Designing a Minibinder for a Ketosteroid Isomerase-like Protein

The target is a ketosteroid isomerase-like protein from Actinomycetes, or a domain of it: MPHANSREPRDVIEFLLQSLAGKDLVAVADLYADDAVVRQPFAKPEIVLTGRAEIEQFLGVLNRAPITLSPRDIQVHRTADPEVVVGEWDNDMTRTTDGATASMHNIAVFCVRDGRVAWSRDYHDHAVLAGLMS

The starting binder is an 84-residue miniprotein: SSDDDEDDRRDKRKFLRLANKLADAIEAYWETRDKKYLKEVKEIYRKLMKIVGRKKNPFFYLFLLMLLFVSPKNRKVLEEALRQ

The site centres on a target helix that presents hydrophobic F58, V61 and L62 alongside polar E54, Q57 and R64. Around it lie the target's strand residues I47 to T50 and R95, loop residues P45, A65, P66 and T97, and helical residues L129, L132 and M133. The binder's first helix meets mainly the polar groups, and its third helix the hydrophobic ones. All structures and changes in binding described here are computed, not measured.

Variant 1. The mutation is D to S at position 24, in the binder's first helix, where the aspartate forms a salt bridge with target R64. Predicted binding drops sharply relative to the starting design. The variant finds no reliable placement on the target. Serine is short and uncharged, so the loss of the ion pair is a likely cause.

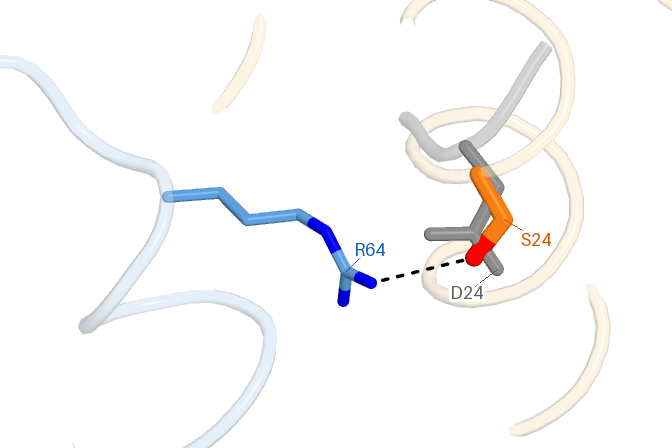
D to S at position 24 beside target R64, with the old side chain in gray, the new one in orange and target residues in blue. In every panel, a dashed line is a polar contact in that particular model; only those that persist from model to model count as bonds in the text.

Variant 2. The mutation is L to E at position 67, in the third helix, where the leucine rests against target V61, L62, A65 and M133. The binder is expected to grip far more loosely than the starting design, and its position becomes uncertain. A charge among these nonpolar residues would probably shed water without gaining a partner.

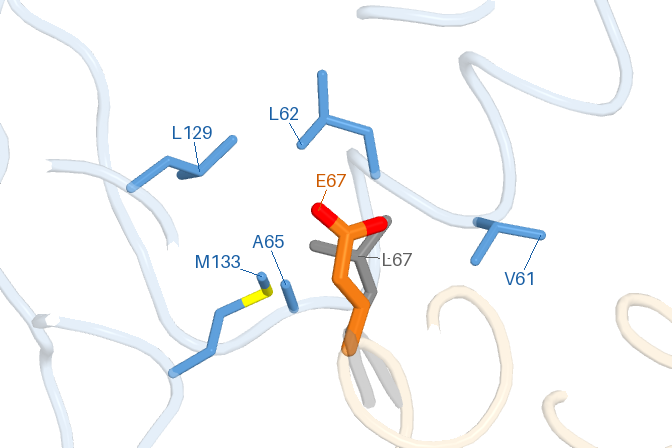
L to E at position 67, laid onto the earlier design's pose, with target V61, L62, A65, L129 and M133.

Variant 3. The mutation is L to W at position 64, where the third-helix leucine contacts target F58 and V61. The predicted affinity trails that of the starting design by a wide margin, and no dependable binding arrangement emerges. Tryptophan is also hydrophobic, but its broad, rigid rings may not fit a space that accommodates leucine.

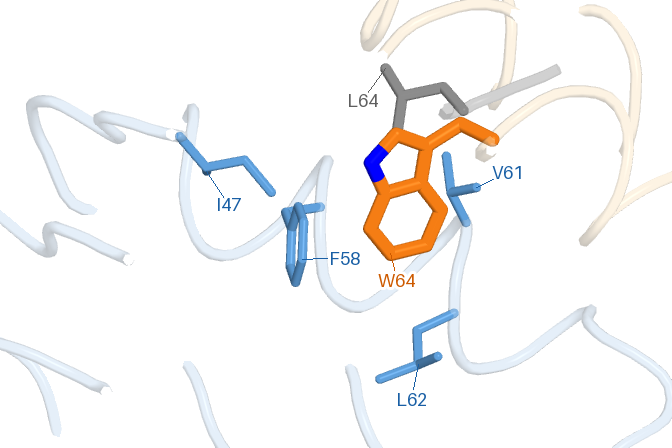
L to W at position 64, with target I47, F58, V61 and L62.

Variant 4. The mutation is N to F at position 20, in the first helix. The asparagine hydrogen-bonds to the backbone of target Q57 and V61 and to the side chains of Q57 and R64, and lies against G60. Computed affinity decreases greatly, and the complex is poorly defined. A phenyl ring cannot replace the amide's hydrogen bonds and probably crowds the target helix.

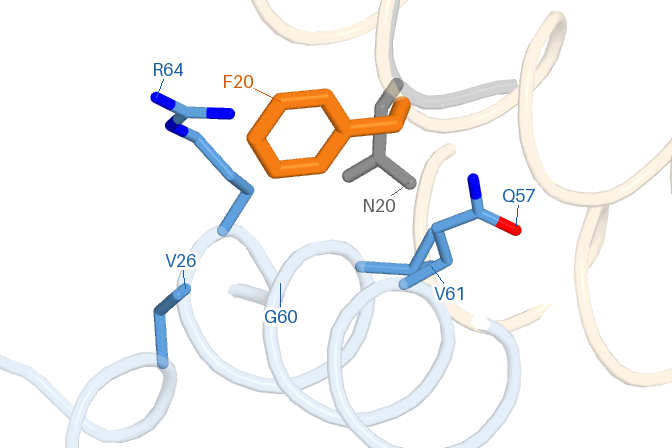
N to F at position 20, with target V26, Q57, G60, V61 and R64.

Variant 5. The mutation is L to K at position 64, replacing the leucine that meets target F58 and V61. Modelled binding falls steeply, with no trustworthy placement of the binder. Lysine brings a charge to a nonpolar patch. Together with the tryptophan result, this suggests that the position needs both hydrophobicity and moderate size.

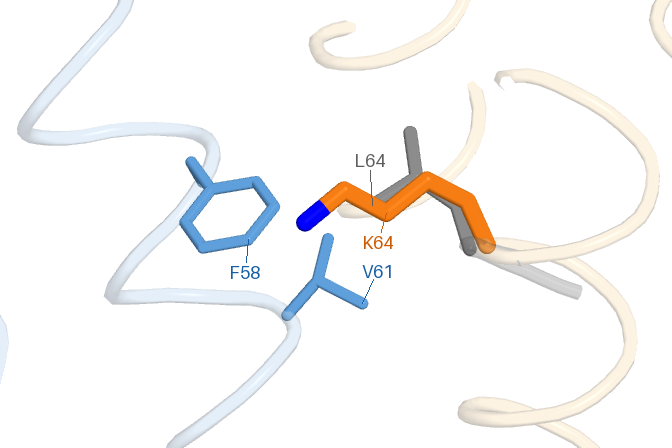
L to K at position 64, laid onto the earlier design's pose, with target F58 and V61.

Variant 6. The mutation is L to R at position 67, whose leucine sits among target V61, L62, A65 and M133. The binder is predicted to hold much more weakly than the starting design, and how it sits is unresolved. Since glutamate fares similarly, this hydrophobic patch seems to disfavor charge of either sign.

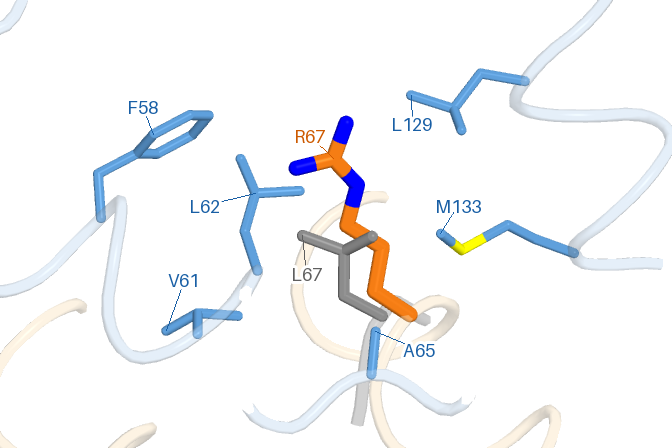
L to R at position 67, with target F58, V61, L62, A65, L129 and M133.

Variant 7. The mutation is D to E at position 24, lengthening the acidic side chain that pairs with target R64. The expected affinity lies far below that of the starting design, and no convincing complex forms in the prediction. Glutamate keeps the charge, so the salt bridge may also depend on aspartate's particular reach.

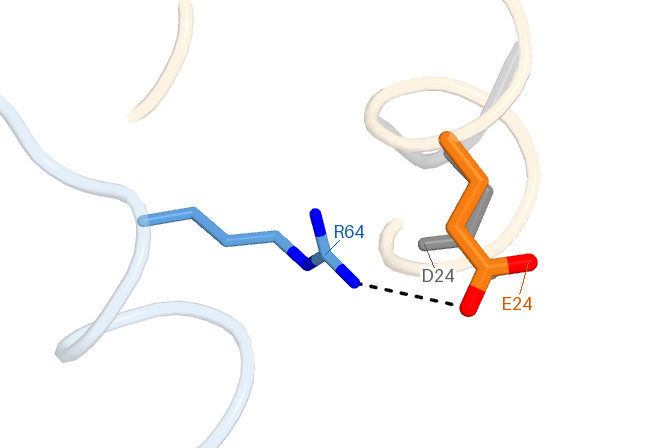
D to E at position 24, with target R64.

Variant 8. The mutation is K to A at position 12, in the first helix. The lysine lies against target E54, forms a salt bridge with it and hydrogen-bonds to the backbone of V48. Predicted affinity is roughly maintained, and the starting design remains the best so far. Alanine makes no persistent contact. Binder L16 also loses target E54, and binder N20 loses its bonds to the Q57 side chain and V61 backbone. The lysine appears dispensable, perhaps because binder R13 also pairs with target E54.

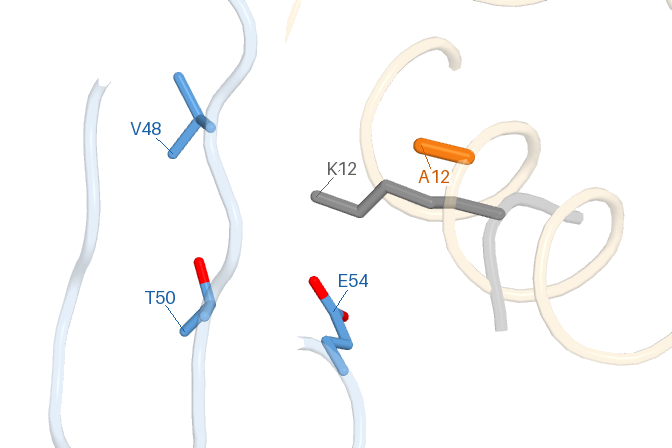
K to A at position 12, with target V48, T50 and E54.

Variant 9. The mutation is M to A at position 66, where the third-helix methionine leans on target M133. Predicted binding rises greatly, and this variant becomes the best design so far. Alanine only grazes target M133. Binder L68 gains contact with target R64, while binder K12 no longer lies against E54 and binder N20 loses a backbone hydrogen bond with R64. These shifts do not clearly explain the gain, though a small, helix-favoring residue may let the third helix settle better.

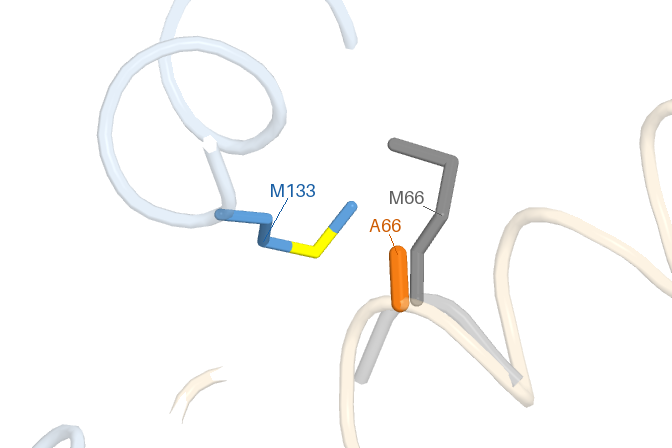
M to A at position 66, with target M133.

Variant 10. With A66 carried forward, the mutation is D to Y at position 24, again replacing the partner of target R64. The binder is expected to grip far more loosely than the best design so far, and it has no settled position. Tyrosine adds bulk and removes the charge. The three substitutions here suggest that charge and length both matter.

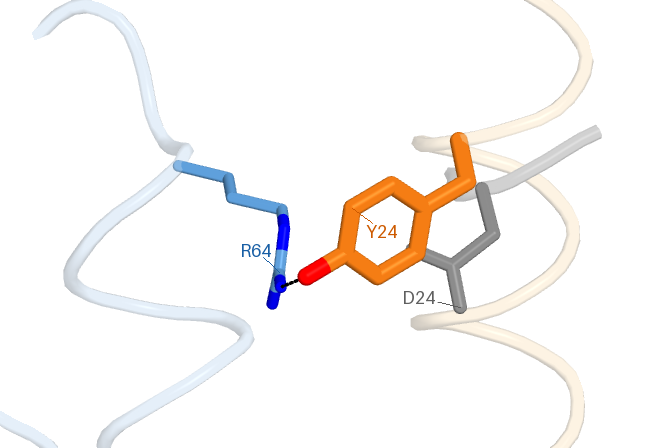
D to Y at position 24, with target R64.

Variant 11. The mutation is L to W at position 68, where the third-helix leucine now touches target V61 and R64. The computed affinity trails that of the best design so far by a long way, and the binding arrangement is uncertain. The larger side chain may push the binder off the target helix or disturb target R64.

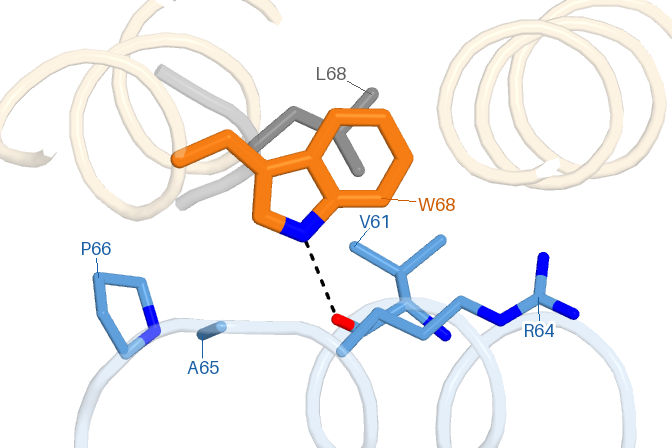
L to W at position 68, with target V61, R64, A65 and P66.

Variant 12. The mutation is E to R at position 27, where the first-helix glutamate only brushes target R64. Predicted affinity decreases sharply, and the binder cannot be placed reliably. Charges act beyond direct contact, so the new arginine may repel target R64 or compete with it for binder D24.

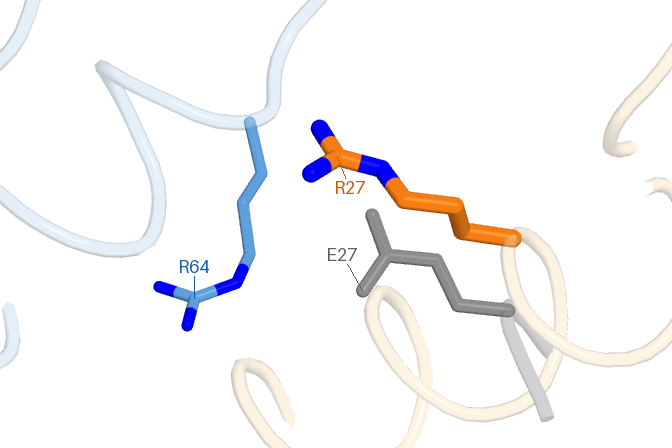
E to R at position 27, with target R64.

Variant 13. The mutation is F to Q at position 60, where the third-helix phenylalanine lies against target I47 and F58. Modelled binding drops far below that of the best design so far. Glutamine merely skims target P45, E46 and I47. Binder F63 also loses target F58, and binder N20 loses its bond to the V61 backbone. A polar side chain probably leaves this hydrophobic surface poorly covered.

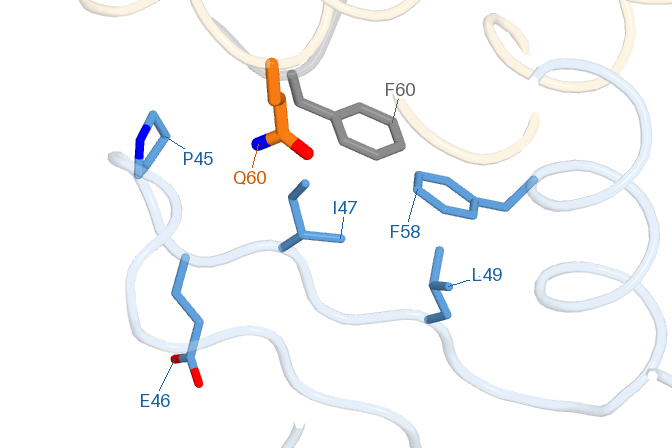
F to Q at position 60, with target P45, E46, I47, L49 and F58.

Variant 14. The mutation is F to I at position 60, a branched replacement for the ring that meets target I47 and F58. The binder is predicted to grip about as tightly as the best design so far, which keeps its phenylalanine. Isoleucine retains target I47 but not F58, while binder F59 gains target A43 and binder L68 loses R64. Compared with glutamine, this suggests that hydrophobicity matters more here than aromaticity.

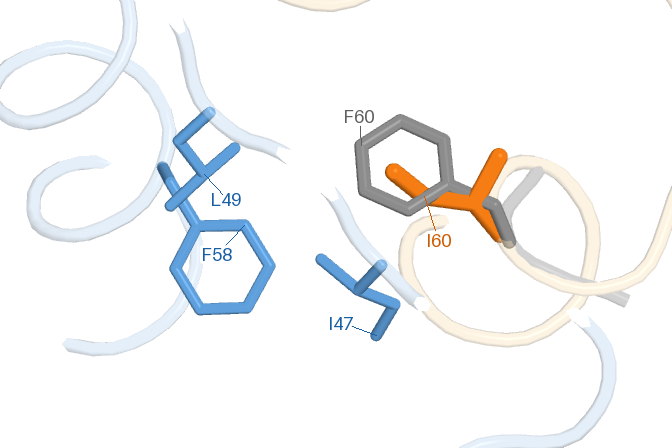
F to I at position 60, with target I47, L49 and F58.

Variant 15. The mutation is F to G at position 59, where the third-helix phenylalanine contacts target K44 in the best design so far. The predicted affinity greatly exceeds that of the previous best, and the mutation is kept. Glycine scarcely reaches target P45. Binder N20 loses its hydrogen bond to target R64, and binder L68 also loses contact with R64. The contacts do not account for the improvement, although removing a bulky ring at the rim might relieve crowding.

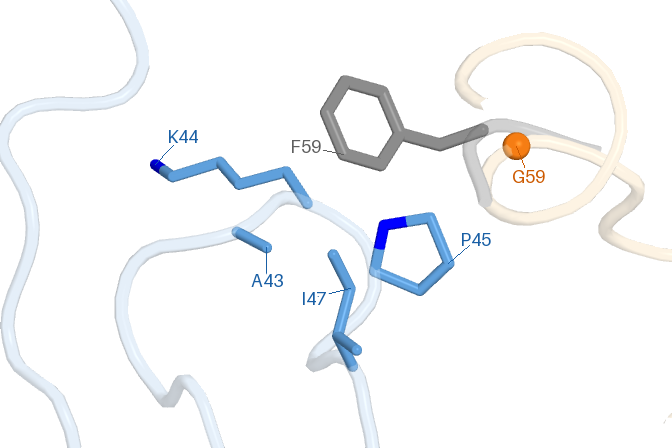
F to G at position 59, with target A43, K44, P45 and I47.

Variant 16. With G59 and A66 in place, the mutation is L to N at position 16, where the first-helix leucine rests on target E54, Q57 and F58. Computed affinity decreases greatly, and no reliable complex emerges. The leucine probably covers target F58 and the nonpolar stems of its neighbours, which a polar amide would do poorly.

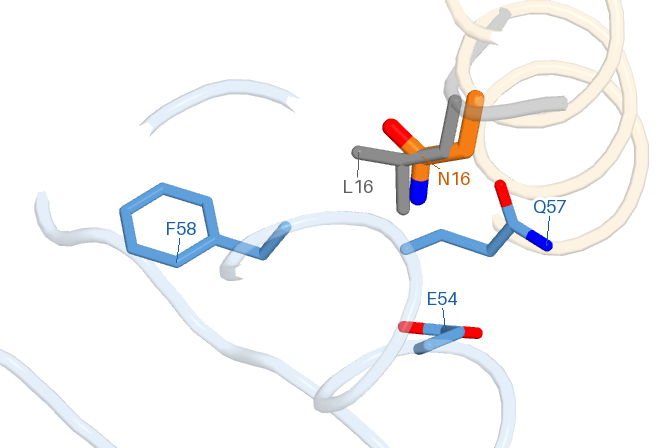
L to N at position 16, laid onto the earlier design's pose, with target E54, Q57 and F58.

The best design overall is variant 15, which combines M to A at position 66 with F to G at position 59. It has a confidently modelled interface and is predicted to bind far better than the starting design.

Its sequence is: SSDDDEDDRRDKRKFLRLANKLADAIEAYWETRDKKYLKEVKEIYRKLMKIVGRKKNPGFYLFLLALLFVSPKNRKVLEEALRQ

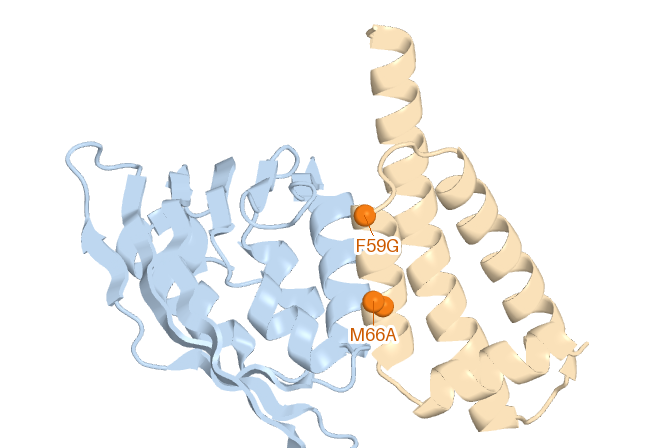
The whole final complex, with the target in pale blue, the binder in pale orange and the side chains that differ from the start as orange spheres.

For this target, the predictions favor hydrophobic cover over I47, F58, V61, L62 and M133. Leucine suits binder positions 16, 64, 67 and 68, and position 60 accepts phenylalanine or isoleucine. Binder F63 and V70 extend this surface, though neither is varied. Beside it, the predictions favor asparagine at binder position 20 to hydrogen-bond with the target helix, and aspartate specifically at 24 to pair with target R64. Lysine at 12 appears optional, and small residues are preferred at 59 and 66, despite making fewer contacts. The changes to avoid are polar or charged groups in the hydrophobic patch, large rings at binder positions 20, 24, 64 and 68, and a positive charge at 27, near target R64.